Reading an antibody interface with a DUF6922 protein, swap by swap

The target is a DUF6922 domain-containing protein from the Microgenomates group, possibly just one domain of it: MAKLPSFLKRYFWDVKFSNLDSKKRSTYIIERLLELGNINALHWVFKKYPQTTIKQIICQSPALSKKTANFWSLILDIPKNQIRCLQPDFQKIHKAIWPY

The starting binder is an antibody Fv, made of a VH and a VL chain: VH: EVQLQQSGAELVKPGASVKLSCTASGFSITNVFMHWVKQRPEQGLEWIGRILALVNNVKYDPKFQGKATITADTSSNTAYLQLSSLTSEDTAVYYCARTGPEFYWGQGTTLTVSS VL: DIVLTQSQKFMSTSVGDRVSVTCKASQNVLAYVAWYQQKPGQSPKALIYSASTRQSGVPDRFTGSGSGTDFTLTISNVQSEDLAEYFCQQSWDDISTFGGGTKLEIK

This is the structural model for those sequences.
């Protein structure tokens, strides 16, 4: 089981931290830390995971906020038209399915 | 205006080290990838590595691991390339470059390694 | 490393012609390809990034196309000042790589 460093525990209040596997739960971990992580957490993410994995998650994630997705698109040079949650039709469809 | 100003030409002896600089104006190097590229006469472009200073993340082509050290000083808005244990194979023009969204290159620094 | 192959090392053309420079990646790089022009004695100059987005100040006769593994830089209405070497670069992977270059000669 590929465990996370303990200094990351504060970011995962909604699960049992000891059960997180950095390989099996990589999407969830990367999404959470890109959204909420401090500089030390972000350093760990970029050291732990390939840049390609991080880019793909940013492109495909329905869970990242627009602000976070926009920020990382600029940093990682990701074309905004490849980022699902920044597309106008995503917002329209997402709001229709989850109206609250 | 975006500019990358590189340090002047260097003539050095084999076995020495050299530290090349690249000072940016018109943008902050903190939030962009800063790259270093080698070009020898009659040869193509060789990517050395890059730094993302925001998260202190550096990557190197394996060919340059141990040869090259890339650093950045955000207070002076300057990226650095240090080359160690110089040989004649290190004689080249070295470019710094910024990517994304638009791409910019420095003017190049000629390094000559001669006994 | 992801290998970028520019199969034509040399191309010869005339003013007014249309030419295409190709770049093939050894694996999928999505749209993370840039094109550079390097004139003799000068540093490289960016033409295209993100496969098809033209850099500011680049004439519209330069166009980029492709995605995945096959990429093309097209120069329409070639001008004498287009005498240069043209390089592709991928920035998808952690380790970036360049194509070997294509030298364009103008008659």
């Amino acid at each position: 089981m590929a465990k996370l460093p303990s200094f990351l525990k504060r970011y995962f209040w909604d699960v049992k931290f000891s059960n997180l596997d950095s390989k099996k739960r990589s999407t969830y971990i990367i999404e959470r830390l890109l959204e909420l992580g401090n500089i030390n957490a972000l350093h760990w993410v970029f050291k732990k995971y390939p840049q390609t994995t991080i880019k793909q998650i940013i492109c495909q994630s329905p869970a990242l906020s627009k602000k976070t997705a926009n920020f990382w698109s600029l940093i990682l040079d990701i074309p905004k038209n490849q980022i699902r949650c920044l597309q106008p039709d995503f917002q329209k469809i997402h709001k229709a399915i989850w109206p609250y | 205006e975006v500019q990358l100003q590189q340090s002047g030409a260097e003539l050095v002896k084999p076995g020495a080290s050299v530290k090349l600089s690249c000072t940016a104006s018109g943008f902050s190097i903190t939030n962009v990838f800063m790259h270093w590229v080698k070009q020898r006469p009659e040869q193509g472009l060789e990517w050395i590595g890059r730094i993302l200073a925001l998260v202190n993340n550096v990557k190197y082509d394996p060919k340059f691991q141990g040869k090259a050290t890339i650093t950045a000083d955000t207070s002076s808005n300057t990226a650095y390339l240090q080359l160690s244990s110089l040989t004649s194979e290190d004689t080249a023009v070295y470019y710094c470059a910024r990517t994304g969204p638009e791409f910019y290159w420095g003017q190049g620094t000629t390094l000559t390694v001669s006994s | 490393d992801i290998v970028l192959t520019q199969s034509q090392k040399f191309m010869s053309t005339s003013v007014g012609d249309r030419v295409s420079v190709t770049c093939k990646a050894s694996q999928n790089v999505l749209a993370y390809v840039a094109w550079y022009q390097q004139k003799p004695g000068q540093s490289p100059k960016a033409l295209i990034y993100s496969a098809s987005t033209r850099q500011s100040g680049v004439p519209d006769r330069f166009t980029g196309s492709g995605s995945g593994t096959d990429f093309t830089l097209t120069i329409s209405n070639v001008q004498s000042e287009d005498l240069a070497e043209y390089f592709c670069q991928q920035s998808w992977d952690d380790i970036s790589t360049f194509g070997g270059g294509t030298k364009l000669e103008i008659k």

Residues are numbered sequentially along each chain, without an antibody numbering scheme. Binder residues are marked VH or VL, and unmarked residues belong to the target. All structures and binding effects here are computed, not measured.

The site combines a largely helical stretch from I39 to Q56, a helical segment from F71 to L76, and the loop D77 to P79, with Q82 just beyond. At the start, VH, chiefly through CDR-H2, covers the hydrophobic L42, F46, F71, I75 and L76. VL meets the more polar Q51, T52, K55 and Q56, along with P79. Each mutant is built on the working design, the best so far, and compared with it.

The first mutant is VH N31→L, in CDR-H1, where the asparagine rests against I75. Where this swap is made, predicted affinity is preserved, and the working design stays as it is. The mutant has no reliable pose, so we cannot say whether leucine reaches I75. An extra hydrophobic side chain here brings no evident benefit.

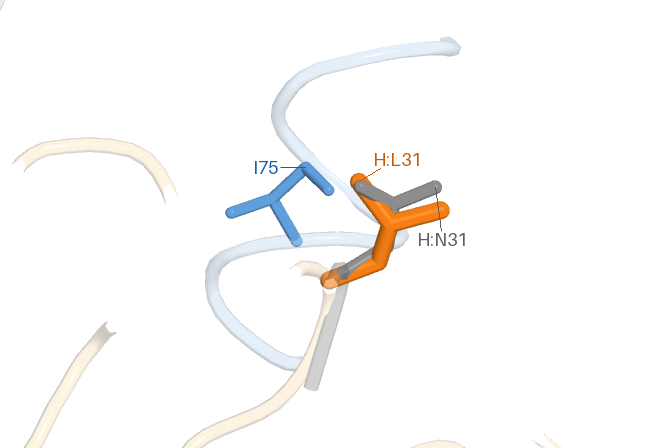
VH N31→L beside I75, with the old side chain gray, the new one orange and the target's residues blue. Throughout, dashed lines are the polar contacts of just the one model drawn; the description keeps to bonds found in a majority of the models.

The next mutant pairs VH L52→D with VH P101→E. The leucine, in CDR-H2, lies against I75, while the proline, in CDR-H3, only grazes D77. The binder bearing both is predicted to underperform the working design, and its placement is uncertain. One carboxylate beside a hydrophobic residue and another near an aspartate could each be costly, but the pairing hides their shares.

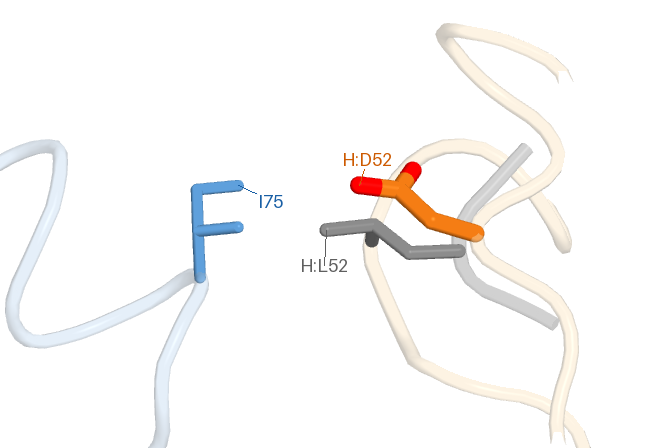
VH L52→D near I75, with the mutant laid onto the earlier design's pose.

VH L54→G and VH N57→Y come together in CDR-H2, where the leucine contacts F71 and the asparagine contacts F46. The computed effect is reduced engagement of the target, with no dependable pose. Glycine removes a hydrophobic side chain and loosens the backbone, while tyrosine adds considerable bulk. Either might be responsible.

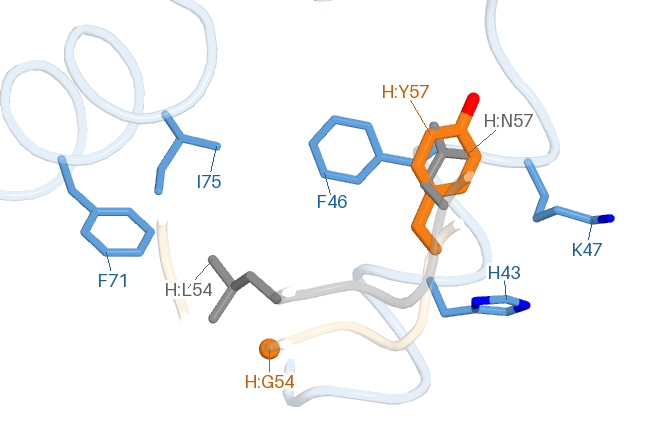
VH N57→Y and VH L54→G, shown with H43, F46, K47, F71 and I75.

Another mutant combines VH L54→F, at the contact with F71, and VH F103→V, at a CDR-H3 position that just brushes D77. For this mutant, the interface is predicted to bind worse, and the new contacts cannot be trusted. A rigid ring may fit poorly where leucine sat, although shrinking VH 103 could equally explain the loss.

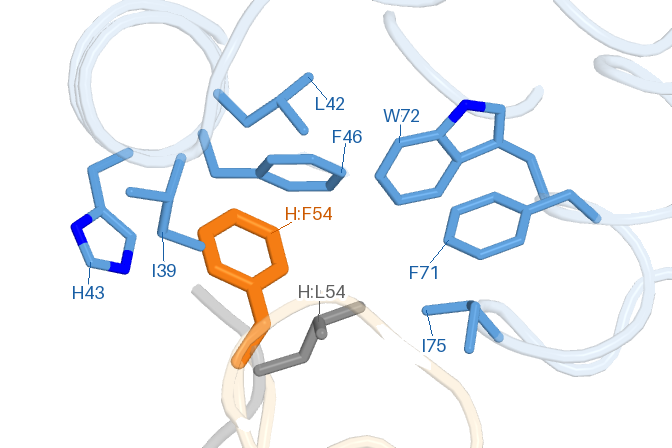
VH L54→F among I39, L42, H43, F46, F71, W72 and I75.

VH L52→Q changes only the leucine that leans on I75. Should the binder carry this swap, its affinity is expected to fall. The pose is again unresolved, but the loss belongs to one position. Both aspartate and glutamine have now appeared there in weaker predicted binders, suggesting that I75 needs a nonpolar partner.

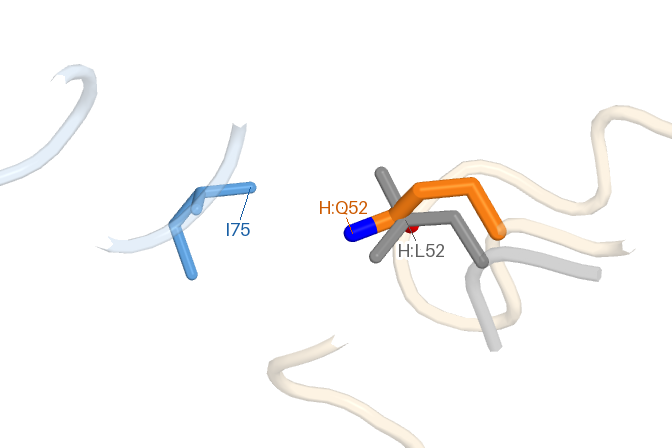
VH L52→Q next to I75.

VH F103→H replaces the phenylalanine at the fringe of D77. With this swap, predicted affinity climbs, and the mutant becomes the working design. The histidine makes a hydrogen bond to D77. It keeps a flat ring while adding nitrogens that can donate to a carboxylate, which probably explains the gain.

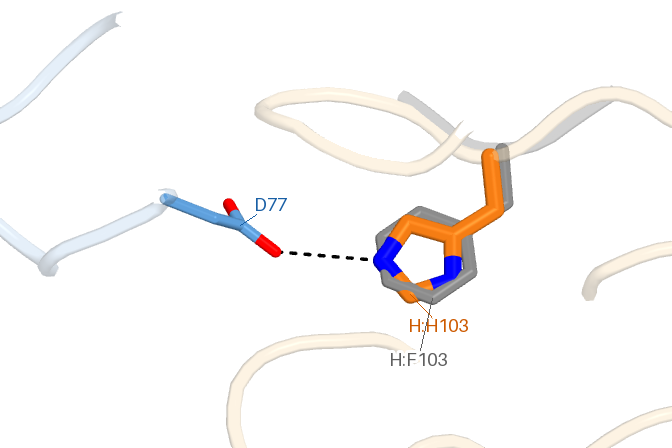
VH F103→H beside D77.

Next come VH V55→P and VL Y32→F. The valine touches L42 and F46, and its backbone hydrogen-bonds to H43; the tyrosine, in CDR-L1, lies against K55 and P79. This binder is predicted to fall far short of the working design and has no trustworthy pose. Proline lacks a backbone NH and restricts loop shape, making it a plausible culprit, though this mutant alone cannot clear the loss of the tyrosine hydroxyl.

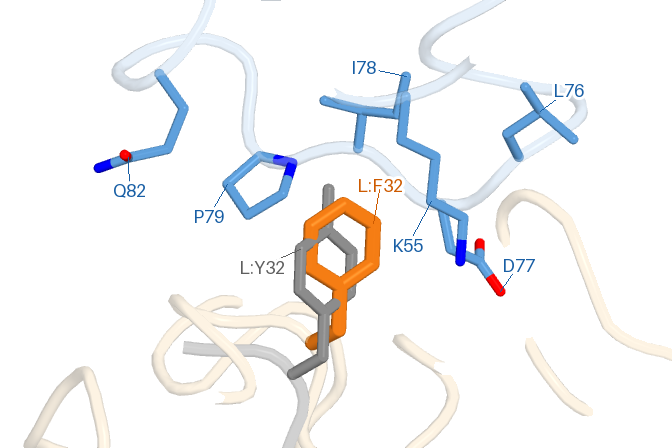
VL Y32→F with K55, L76, D77, I78, P79 and Q82.

VH L54→S acts alone on a leucine that, in the current working design, contacts both F71 and W72. Modelled engagement drops sharply, and the binder cannot be placed with confidence. Serine is small and polar, and probably leaves these two aromatic residues poorly covered.

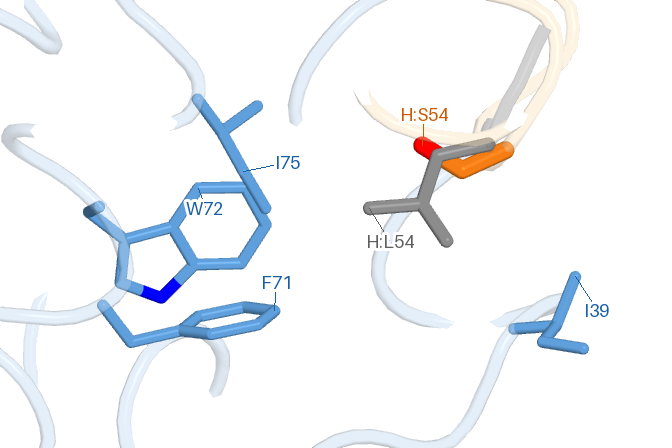
VH L54→S near I39, F71, W72 and I75.

VH L54→R changes the same leucine, this time with VL S91→E in CDR-L3, where the serine's backbone hydrogen-bonds to K55. The resulting interface is predicted to bind far worse, again without a settled pose. A long, charged arginine seems ill suited to the aromatic patch. Glutamate near a lysine might sound attractive, but its separate effect cannot be read here.

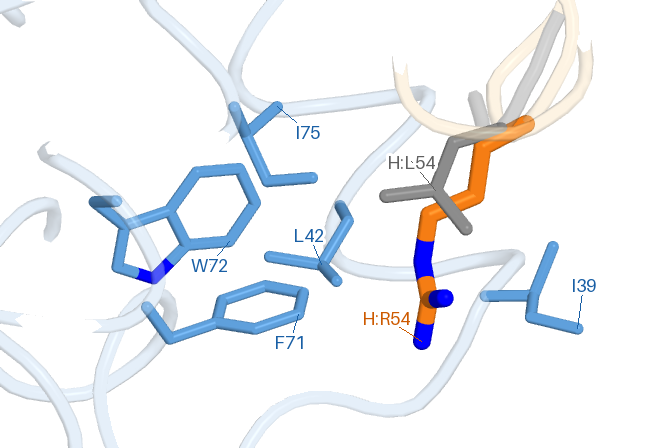
VH L54→R among I39, L42, F71, W72 and I75.

VH N56→D, at a CDR-H2 position in slight contact with H43, is now paired with VL Y32→F, at the ring against K55 and P79. With both swaps, affinity is expected to rise substantially, and both enter the working design. The aspartate still only skims H43, while the phenylalanine keeps K55 and P79 and adds I78. VL A31 gains contact with P79 and Q82, and VL D94 bonds to the T52 backbone. In exchange, VH L54 loses F71, and the backbone bonds from VH V55 to H43 and VL D93 to Q51 disappear.

A less polar ring may suit I78, and an acid may suit the neighborhood of H43 and K47, but these mixed changes do not fully explain so large a gain, and neither swap can claim it alone. The result does point to VH V55→P as the likelier cause of the earlier drop.

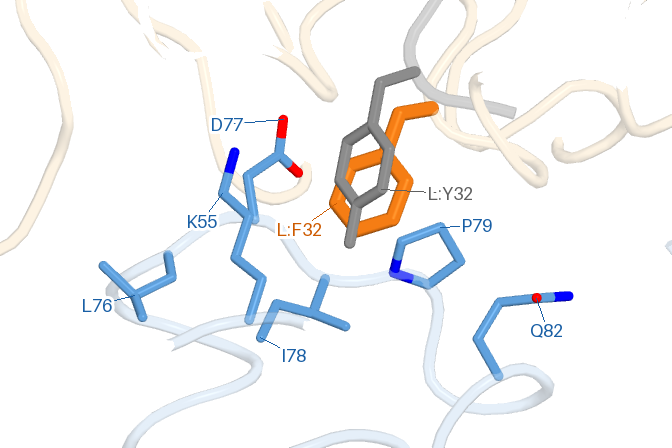
VL Y32→F shown against K55, L76, D77, I78, P79 and Q82.

The following mutant carries VH P101→G and VL D93→T. The proline by now rests on L74, and the aspartate, in CDR-L3, hardly reaches T52. Where these swaps are made, predicted affinity improves, and both are kept. The glycine backbone hydrogen-bonds to D77, while the threonine contacts T52 and bonds through its backbone to Q51. VH L54 regains F71, and the backbones of VH V55 and VH D56 bond to H43, although the new VL A31 contacts and the VL D94 bond to T52 go. Removing proline frees a backbone NH, and threonine offers an uncharged surface to T52; either or both may help.

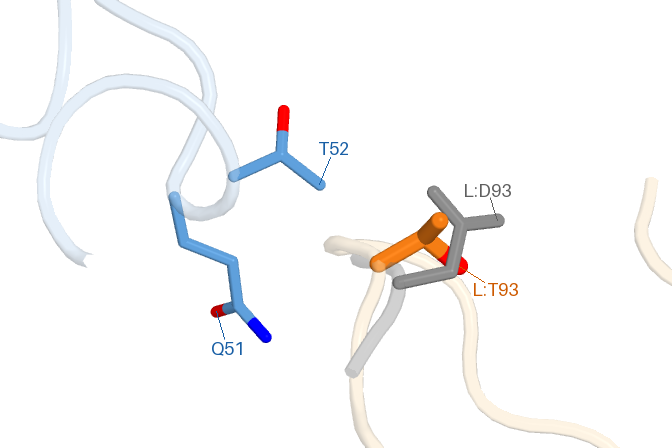
VL D93→T with Q51 and T52.

VH N57→V is then tried with VL A31→V. The asparagine touches F46 and hydrogen-bonds to its backbone, and the alanine, in CDR-L1, sits at the edge of P79 and Q82. The binder bearing both is predicted to outperform the working design and takes its place. VH V57 gives up the hydrogen bond but nestles against H43, F46 and K47, and VL V31 meets P79 and Q82 more fully, while VL F32 loses P79. Elsewhere, VH F33 adds I75, the VH G100 backbone bonds to D77, and VH G101 forms a backbone-to-backbone bond with L74. Compact branched side chains seem to fill these spaces well, though their contributions are not separated.

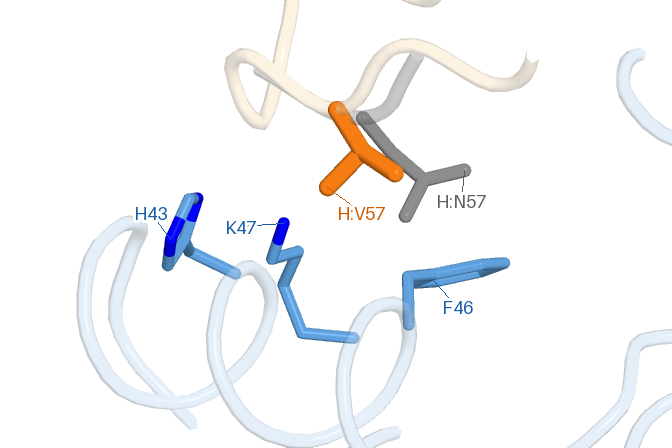
VH N57→V alongside H43, F46 and K47.

VH G101→F and VL S91→I alter two residues that bond through their backbones, the glycine to L74 and D77, the serine to Q51 and K55. Computed engagement is comparable to that of the working design, so neither is adopted. The phenylalanine keeps the D77 bond and touches L74, D77 and I78. The isoleucine keeps the K55 bond and, like VL F32, now touches D77. The bonds these positions made to L74 and Q51 vanish, as does one from VL S50 to the D77 backbone. Added packing may simply offset lost hydrogen bonds.

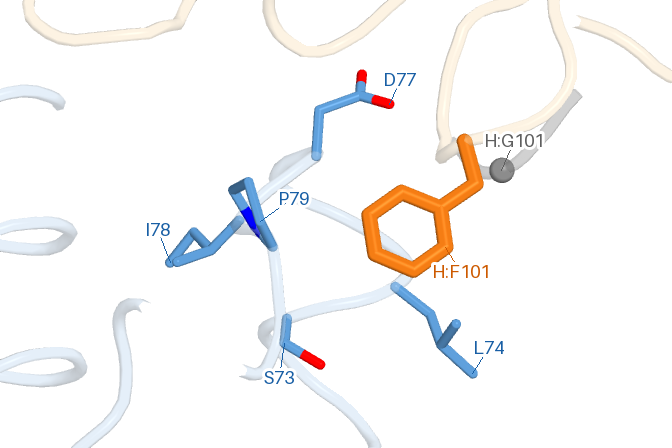
VH G101→F with S73, L74, D77, I78 and P79.

VL S91→N changes only that serine, with its bonds to Q51 and K55. This interface is predicted to bind no differently, and serine stays. Asparagine keeps both bonds, as one might expect when the main chain is making them.

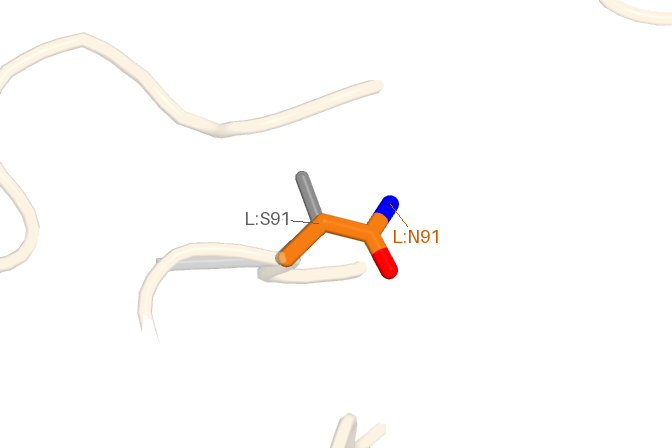
Close-up of VL S91→N, with no target residue near enough to be drawn.

VH L54→N comes with VH V55→A. The leucine covers F71 and W72, and the valine touches L42 and F46 while bonding to H43. Should the binder carry both, its affinity is expected to hold steady, so the working design is unchanged. Alanine keeps the valine's contacts, and asparagine lightly touches I39, L42, F71, W72 and I75. VH N31 gains F71, VH L52 gains F46 and VH D56 gains I39, while VL V31 loses Q82. VH 54 therefore need not always be hydrophobic. Asparagine's roughly leucine-like shape, or repacking around the smaller alanine, may let it pass where glycine, serine, phenylalanine and arginine did not, though those were tried in earlier designs.

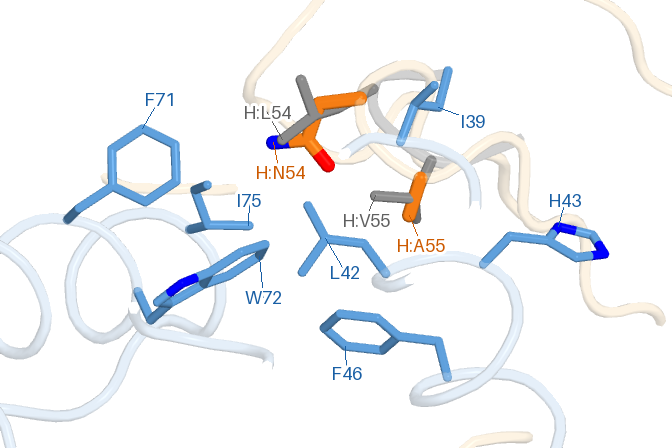
VH V55→A and VH L54→N among I39, L42, H43, F46, F71, W72 and I75.

The best design overall carries VH N56→D, N57→V, P101→G and F103→H, with VL A31→V, Y32→F and D93→T. It has a confidently modelled interface and is predicted to bind far better than the start: VH: EVQLQQSGAELVKPGASVKLSCTASGFSITNVFMHWVKQRPEQGLEWIGRILALVDVVKYDPKFQGKATITADTSSNTAYLQLSSLTSEDTAVYYCARTGGEHYWGQGTTLTVSS VL: DIVLTQSQKFMSTSVGDRVSVTCKASQNVLVFVAWYQQKPGQSPKALIYSASTRQSGVPDRFTGSGSGTDFTLTISNVQSEDLAEYFCQQSWTDISTFGGGTKLEIK

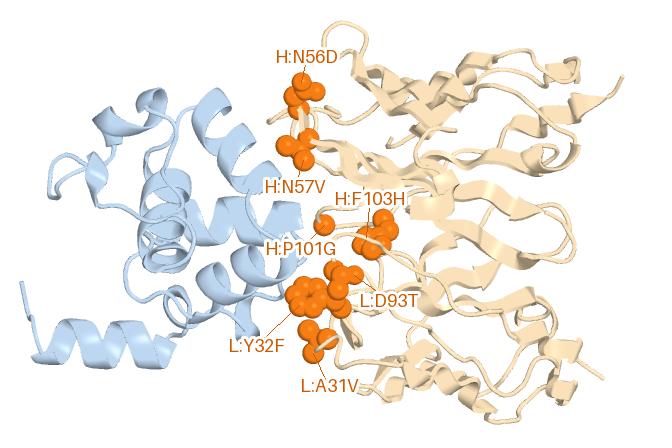
The whole final complex, with the target pale blue, the binder pale orange and side chains that differ from the start as orange spheres.

On this target, the predictions favor modestly sized hydrophobic side chains over the helical patch: leucine at VH 52 for I75, leucine at VH 54 for F71 and W72, and valines at VH 55 and 57 around F46, with VH F33 covering I75 and L76. Aspartate at VH 56 belongs to the favored set, though its own role is unclear. For D77 they favor hydrogen-bond donors, namely histidine at VH 103 and an available backbone at VH 100 and 101. On VL they favor nonpolar residues at 31 and 32 beside I78 and P79, threonine at 93 against T52, and a CDR-L3 backbone that bonds to Q51 and K55, with VL W92 spanning T52, K55 and Q56 and VH R50 also bonding to Q51.

The predictions argue most directly against a polar residue at VH 52 and serine at VH 54. On the evidence of paired swaps, they also discourage proline at VH 55 and glycine, bulk or charge at VH 54. Larger side chains at VH 101 and VL 91 can be tolerated but bring no predicted gain.